# Mutating a nanobody against a peptidase inhibitor family I36 protein

The target was a peptidase inhibitor family I36 protein from Actinomycetes.

Target sequence: MASLAIPACASGWLCLWEDANGGGRRLIFQSEGWQSLVPYGFERKTSSWRNNQPCSDAAILGDGAGGVLNLGDCAYGASMGSWDNRAVDVGA

Starting nanobody, numbered sequentially along the chain: QVQLQESGGGLVQAGGSLRLSCVASGRISSNRFDVWFRQAPGKERKFVAAIRRGAPGYAESVKGRFTISRDNAKNTVHLQMNSLKPEDTAVYYCHSILKRTGANYWGKGTQVTVSS

The predicted pose of the binder on its target:
Amino acid sequence: MASLAIPACASGWLCLWEDANGGGRRLIFQSEGWQSLVPYGFERKTSSWRNNQPCSDAAILGDGAGGVLNLGDCAYGASMGSWDNRAVDVGA
Amino acid sequence: QVQLQESGGGLVQAGGSLRLSCVASGRISSNRFDVWFRQAPGKERKFVAAIRRGAPGYAESVKGRFTISRDNAKNTVHLQMNSLKPEDTAVYYCHSILKRTGANYWGKGTQVTVSS
């Protein structure tokens, strides 16, 4: 298994990927509002992320039941552990 | 230490309205999501509505019937619930999530019961 660096994410955006290590389909978010991933067909599909928003703001994923994951500012996750394929909401 | 306290729950007939409030005591960053969740008996807790910087988001089941708002001067979040249905019966919880750190706080919940 090749361990690849997470692909670039445009400045000012949060990037979510369907597979680990930035693989598969990508969604990008810049909106500050809370949004469902359902309209994008991406609920319970996120397996990696990069938060390239300004380094003063984290992004948040929600599981629809009150669970939350903080996606640290200027950080990335090549895999998501217990949050793999779990998120249904995003707050960029 | 931040504490959240809900109020405004009660018993109401179908078609009626209630307005829930969630007051935060203590210092809390305005750079946060304020969220309402609800939990019906025997069910998982479910997202209802969220707001940050005046931008609301709603679960599909409540769109057009519920309105979330925040009064920054009073550190209070409101959920105006109109056209209530028996399936809206649940304990409603407020939840604040700090955008910068992800630290989060829950209220104790307030019961809403909608009779048919």

Every structure and binding effect described here was computed rather than measured.

## 1. Asn31Asp, Ile97Arg and Asn104Asp

With Asn31Asp, Ile97Arg and Asn104Asp, predicted engagement with the target faded relative to the starting design, which remained the baseline. In CDR3, Ile97 had rested against the target's Trp34, Ile60 and Val68, with Asn104 grazing Val68, while Asn31 in CDR1 had hydrogen-bonded to target Asp57. The variant could not be placed reliably. Putting arginine on a hydrophobic patch was a plausible cause, though either new aspartate could have contributed.

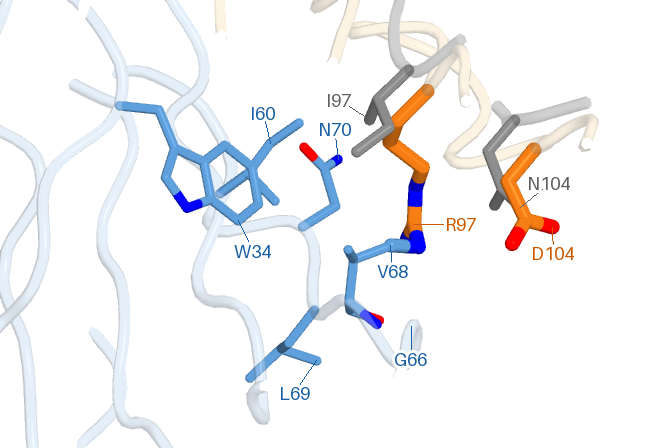
Ile97Arg and Asn104Asp, with old side chains in gray, new ones in orange, and target residues including Trp34, Ile60 and Val68 in blue. Here and below, any dashes link polar atoms that lie close in one sampled model; only those that persist from model to model count as bonds in the text.

## 2. Phe33Tyr and Lys99Leu

Once Phe33Tyr and Lys99Leu were introduced, the nanobody was predicted to bind about as well as before, and neither was kept. In CDR1, Tyr33 preserved the ring's packing and added hydrogen bonds to the backbone of target Gly33 and Ala92. In CDR3, Leu99 exchanged lysine's salt bridge to target Asp57 and hydrogen bond to Ala58 for packing on Ile60 and a backbone hydrogen bond to Asn70. Gains and losses may have cancelled.

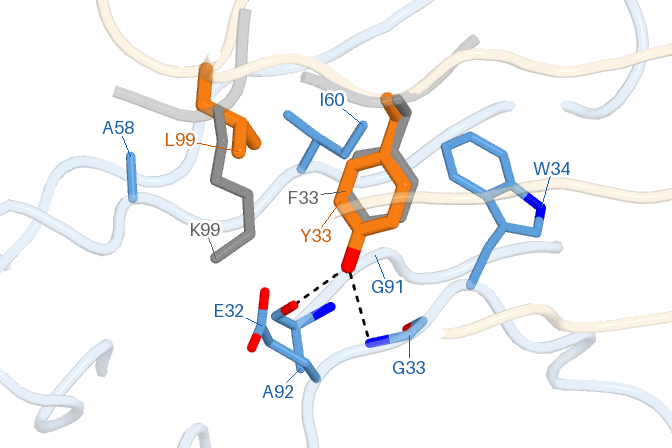
Phe33Tyr and Lys99Leu beside target Gly33, Trp34, Ala58, Ile60 and Ala92.

## 3. Gly57Gln and Asn104His

The predicted effect of Gly57Gln and Asn104His on binding was an improvement, and this variant became the baseline. Both positions had only brushed the target. Now Gln57 in CDR2 lay against target Trp34, and His104 in CDR3 against target Val68. The added packing apparently outweighed losing the binder's Arg52 salt bridge to target Asp57 and its Lys99 packing on target Ala58, though neither mutation could be credited separately.

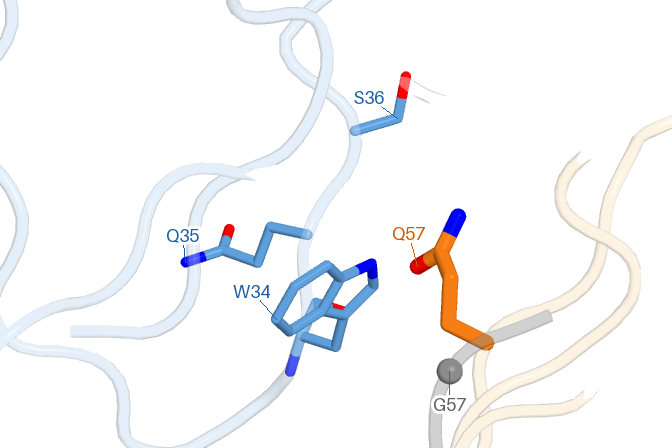
Gly57Gln beside target Trp34, Gln35 and Ser36.

## 4. Phe33Tyr

Set against the new baseline, the Phe33Tyr variant was predicted to bind more weakly and was dropped. The binder's Phe33 had nestled among target Gly33, Trp34, Ile60 and Gly91, but the tyrosine version yielded no dependable complex. A hydroxyl at an interface generally needs a well-placed partner, which this background may not have offered.

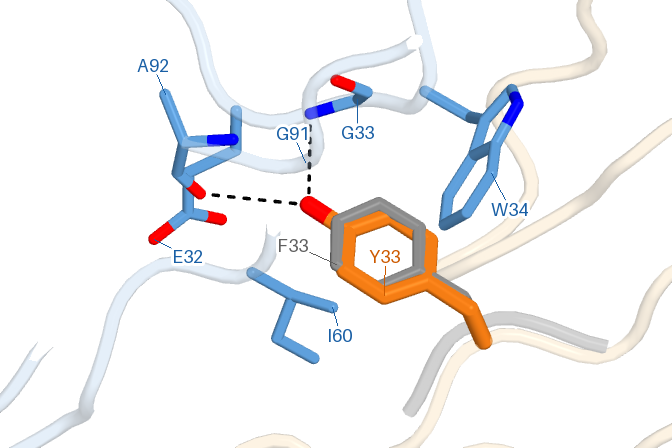
Phe33Tyr among target Gly33, Trp34, Ile60 and Gly91.

## 5. Arg53Glu, Ile97Asp and Thr101Ile

The Arg53Glu, Ile97Asp and Thr101Ile variant's predicted engagement fell sharply, so the baseline stood. No binding mode was clear, but the old contacts suggested reasons. Arg53 in CDR2 had paired with target Glu32, which a glutamate would repel, and Asp97 would bring charge to the target's hydrophobic patch. The binder's Thr101 had bonded to target Asn70 through its backbone, making that substitution harder to judge.

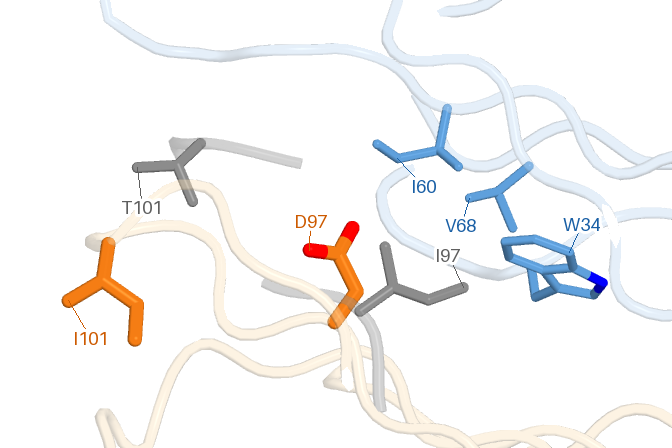
Ile97Asp and Thr101Ile laid onto the baseline's pose, with target Trp34, Ile60 and Val68.

## 6. Arg100Tyr

Once Arg100Tyr was introduced, the nanobody became a far weaker binder in the prediction, and arginine was retained. This CDR3 residue had only skimmed target Ser56 and Ala58, and the variant had no trustworthy placement. Such light contacts did not explain so large a loss.

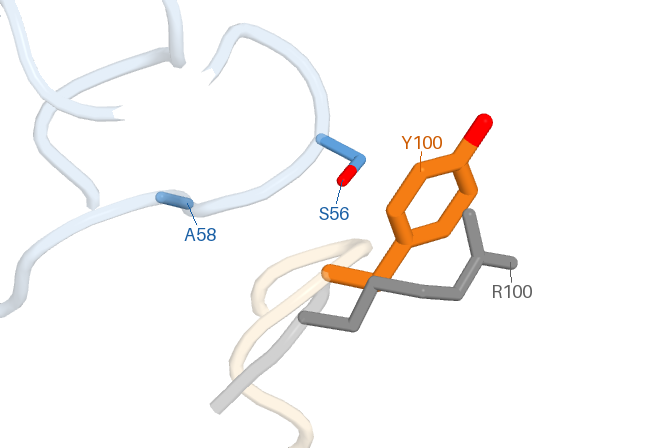
Arg100Tyr near target Ser56 and Ala58.

## 7. Gly102Tyr

The effect of Gly102Tyr on computed binding, judged against the baseline, was a reduction, and it was discarded. Gly102 in CDR3 had sat just within reach of target Ile60 and Asn70, and with tyrosine the arrangement became uncertain. The loop may have needed glycine's flexibility or small size there.

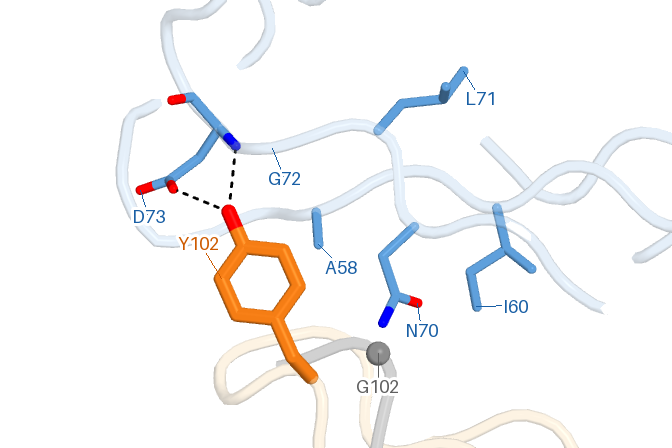
Gly102Tyr near target Ala58, Ile60 and Asn70.

## 8. Arg52Lys

Compared with the baseline, the Arg52Lys variant was expected to bind more weakly and was not kept. Arg52 in CDR2 had formed a salt bridge with target Glu32, whereas the variant found no convincing fit. Since lysine preserved the charge, arginine's reach or its flat guanidinium group may have mattered more than charge alone.

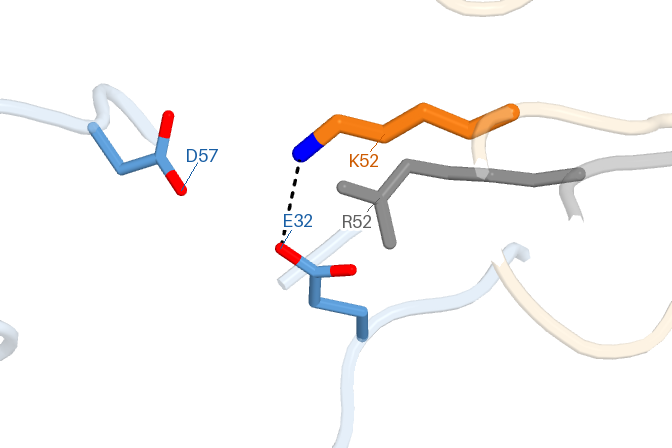
Arg52Lys beside target Glu32 and Asp57.

## 9. His95Tyr, Lys99Gln and Thr101Leu

With His95Tyr, Lys99Gln and Thr101Leu, all in CDR3, modelled engagement weakened, leaving the baseline unchanged. His95 had leaned on target Val68, and Thr101's backbone had bonded to target Asn70. Lys99 had made a salt bridge to target Asp57 and hydrogen bonds to the backbone of Ala58 and Ala92. Losing that charge was a reasonable suspect, but the mutations came together and the new contacts could not be assigned.

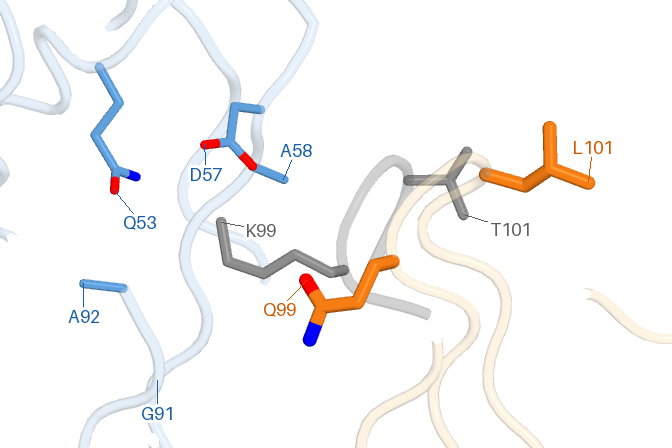
Lys99Gln and Thr101Leu laid onto the baseline's pose, with target Asp57, Ala58 and Ala92.

## 10. Ala50Glu, Arg100Leu and Gly102Ser

Once Ala50Glu, Arg100Leu and Gly102Ser were in place, predicted binding became much weaker, and the variant was rejected. Ala50 in CDR2 had pressed its methyl group against target Trp34, where a larger, charged glutamate would probably fit poorly. The CDR3 residues Arg100 and Gly102 had made only glancing contact, although replacing them could have disturbed the loop. No reliable complex emerged.

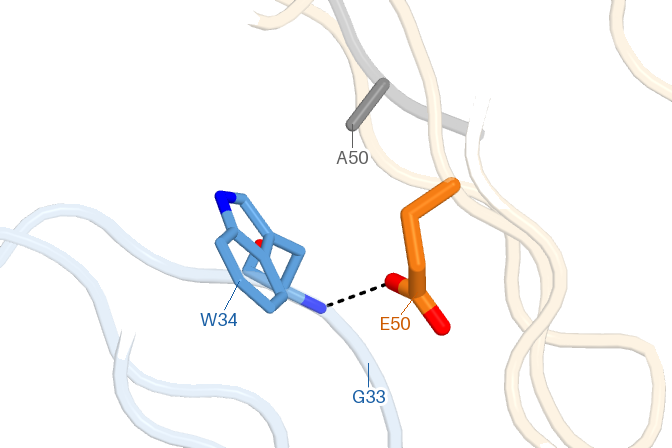
Ala50Glu beside target Gly33 and Trp34.

## 11. Val35Lys

Judged against the baseline, Val35Lys improved predicted binding and was carried forward. Val35 in CDR1 had made no consistent contact, whereas the longer lysine reached target Trp34. Lysine's methylene chain can lie along an indole ring, and its charge can favor the ring's face, so that contact probably explained the gain. It came even though the binder's Arg52 lost its salt bridge to target Glu32 and its Ile97 stopped packing on target Trp34.

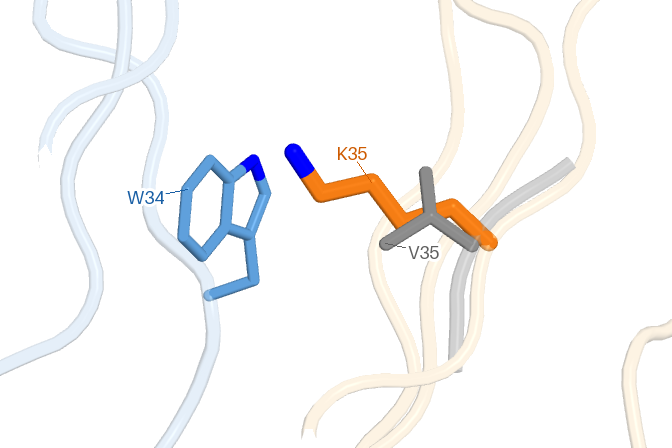
Val35Lys beside target Trp34.

## 12. Ala50Met

Against this baseline, the Ala50Met variant was predicted to bind far more weakly, so alanine stayed. The binder's Ala50 had sat directly against target Trp34, and with methionine no well-defined complex formed in the model. Because methionine is also nonpolar, the likely problem was a lack of room.

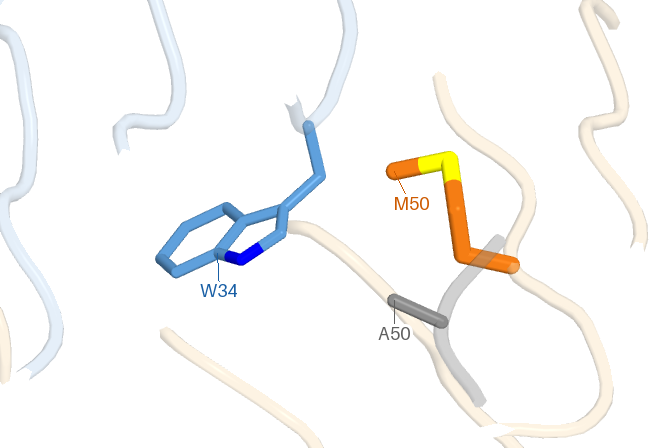
Ala50Met beside target Trp34.

## 13. Phe33Tyr, Arg52Tyr and Arg53Lys

The Phe33Tyr, Arg52Tyr and Arg53Lys variant's predicted engagement faded, and it was set aside. The binder's Tyr33 lost contact with target Ile60 but gained packing on Gly33 and hydrogen bonds to the backbone of Gly91 and Ala92. In CDR2, where the arginines had made little contact in this baseline, Tyr52 lay against target Glu32 and Gly33, and Lys53 formed a salt bridge with target Glu32. These seemingly favorable contacts did not account for the decline.

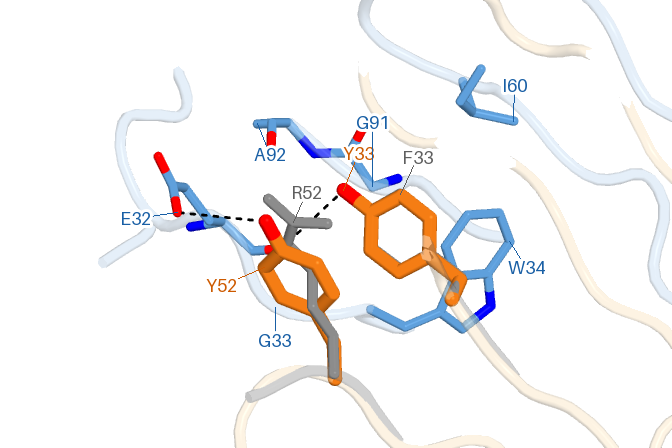
Phe33Tyr and Arg52Tyr beside target Glu32, Gly33, Trp34, Gly91 and Ala92.

## 14. Gln57Trp and Thr101Asn

Once Gln57Trp and Thr101Asn were introduced, the nanobody was predicted to be a much weaker binder, and both were dropped. Its Gln57 had rested on target Trp34, and its Thr101 backbone had bonded to target Asn70. The variant's position on the target was unresolved. A bulky indole may have crowded the residues around target Trp34, though a change in CDR3 was also possible.

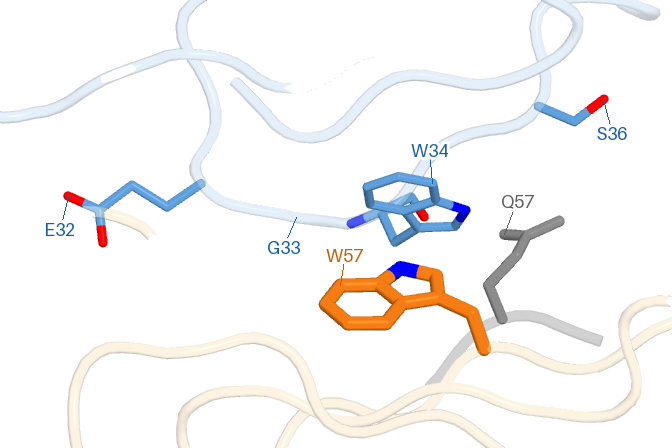
Gln57Trp near target Glu32, Gly33, Trp34 and Ser36.

## 15. Phe33Tyr

The effect of Phe33Tyr on predicted binding was an improvement, and the variant became the baseline. The binder's Tyr33 kept the packing on target Trp34 and Gly91, gave up Ile60, and hydrogen-bonded to the backbone of Glu32. The same mutation had been unfavorable in variant 4, whose background differed only in lacking Val35Lys. That lysine may have shifted the interface enough for the hydroxyl to find a useful partner.

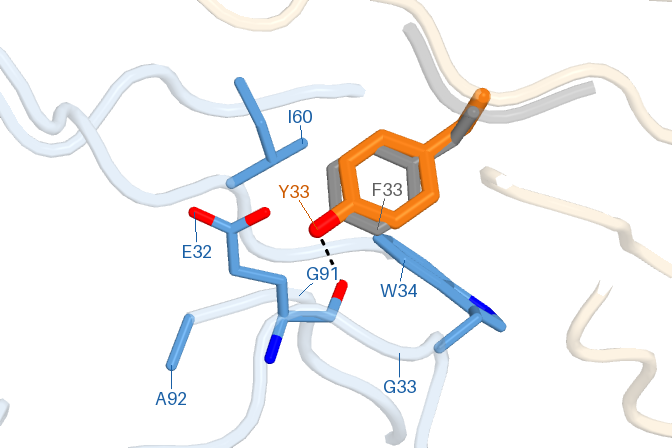
Phe33Tyr among target Glu32, Trp34, Ile60 and Gly91.

## 16. Arg52Phe, Ile97Val and His104Asn

Compared with the baseline, the Arg52Phe, Ile97Val and His104Asn variant was predicted to bind more tightly, and all were carried forward. Phe52 packed on target Glu32 without the salt bridge that arginine had regained. Val97 still touched target Ile60 and Val68, and the restored Asn104 still met target Val68. Elsewhere, the binder's Tyr33 gained packing on target Ile60 and a hydrogen bond to the Gly91 backbone, while framework Phe37 reached target Gly64. This suggested a closer overall seating, attributable to no single mutation.

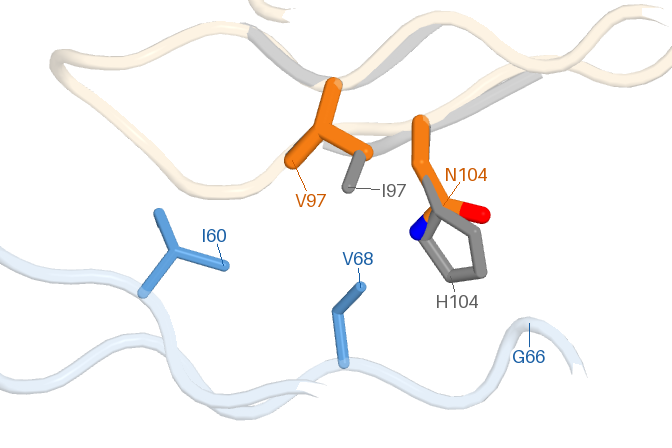
Ile97Val and His104Asn beside target Ile60, Gly66 and Val68.

## 17. Arg53Pro, Thr101Ser and Gly102Ser

With Arg53Pro, Thr101Ser and Gly102Ser, computed engagement dropped steeply, and the baseline held. Proline removed the side chain that had formed a salt bridge with target Glu32, and may also have strained CDR2. In CDR3, Thr101 and Gly102 had touched only lightly around target Asn70. The variant gave no credible geometry, and the causes could not be separated.

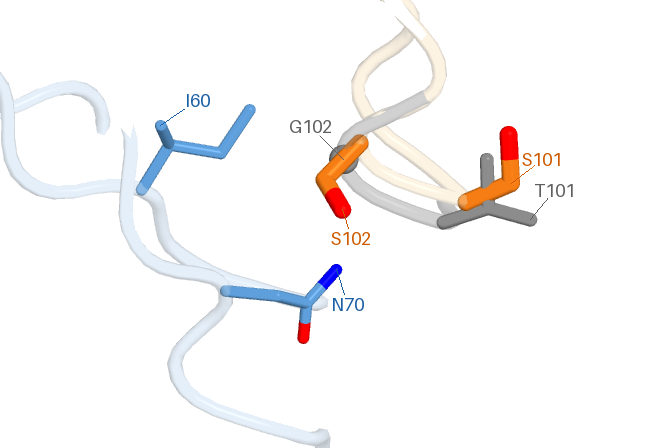
Gly102Ser and Thr101Ser near target Ile60 and Asn70.

## 18. Tyr33Val, Phe52Asn and Arg100Ser

Once Tyr33Val, Phe52Asn and Arg100Ser were introduced, expected binding became far weaker, and none was retained. The binder's Tyr33 had spanned target Trp34, Ile60 and Gly91 while bonding to the target backbone, its Phe52 had covered target Glu32, and its Arg100 had been peripheral. Removing both aromatic rings probably cost considerable packing, although the resulting complex was too uncertain to inspect.

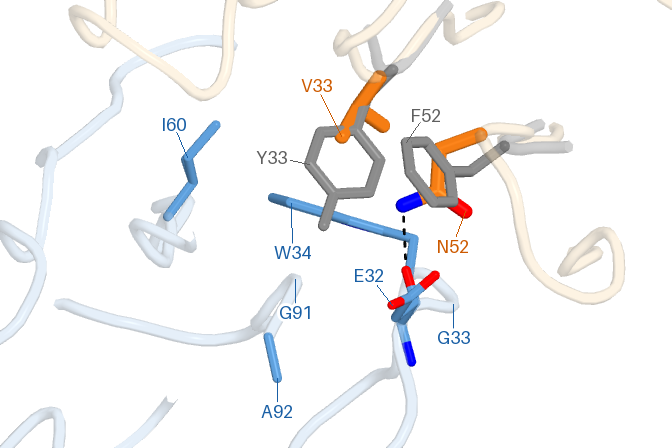
Tyr33Val and Phe52Asn beside target Glu32, Trp34, Ile60 and Gly91.

## 19. Ala50Val, Phe52Asn and Lys99Ile

Against the baseline, the Ala50Val, Phe52Asn and Lys99Ile variant was predicted to bind far more weakly and was discarded. Val50 still met target Trp34, but Asn52 no longer held target Glu32. Ile99 made only faint contact, having lost lysine's salt bridge, by then with target Glu32, and its hydrogen bonds to Ala58 and Ala92. The binder's Tyr33 picked up target Gly33 but lost Ile60 and its hydrogen bonds to the target backbone, suggesting that the disturbance had spread.

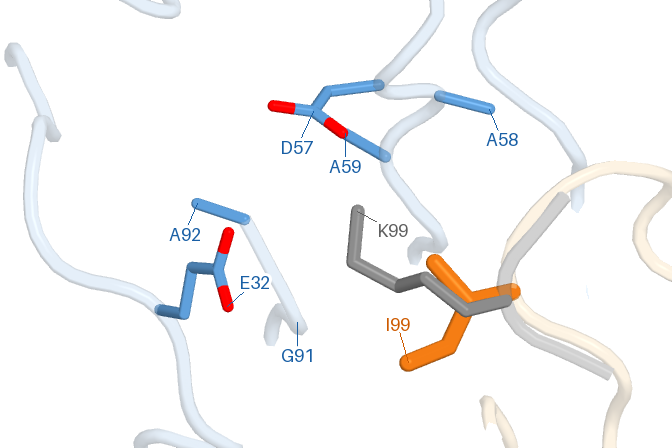
Lys99Ile near target Glu32, Asp57, Ala58 and Ala92.

## The best design and what this target wants

Variant 16 was the best overall, with a confidently modelled interface and far better predicted binding than the start. It carried Phe33Tyr, Val35Lys, Arg52Phe, Gly57Gln and Ile97Val.

Final sequence: QVQLQESGGGLVQAGGSLRLSCVASGRISSNRYDKWFRQAPGKERKFVAAIFRGAPQYAESVKGRFTISRDNAKNTVHLQMNSLKPEDTAVYYCHSVLKRTGANYWGKGTQVTVSS

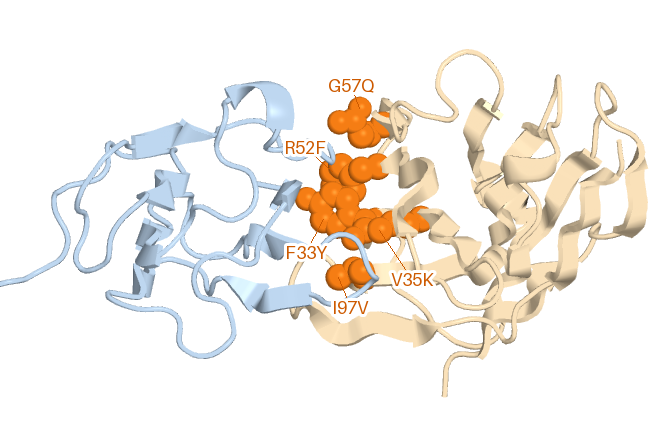
The final complex, with the target in pale blue, the binder in pale orange, and side chains that differ from the start as orange spheres.

The predictions favored surrounding target Trp34 with the binder's Tyr33, Lys35, Phe47, Gln57 and a small Ala50. Tyrosine at 33 added hydrogen bonds to the target backbone, but helped only with Lys35 present. Target Ile60 and Val68 suited an aliphatic residue at binder position 97, with Asn104 alongside. Framework Phe37, Arg45, Phe47 and Trp106, together with His95 in CDR3, held the target's Gly64 to Gly66 loop, though those framework positions were never varied.

Around target Glu32, the favored arrangement was a broad, flat side chain at binder position 52 and positive charges at 53 and 99, with Lys99 also bonding to the target backbone. The predictions disfavored bulk at binder position 50 and replacement of Arg100 or Gly102, despite the sparse contacts of those last two. Combined mutations also argued, less directly, against charge at 97, tryptophan at 57, and shrinking the rings at 33 and 52.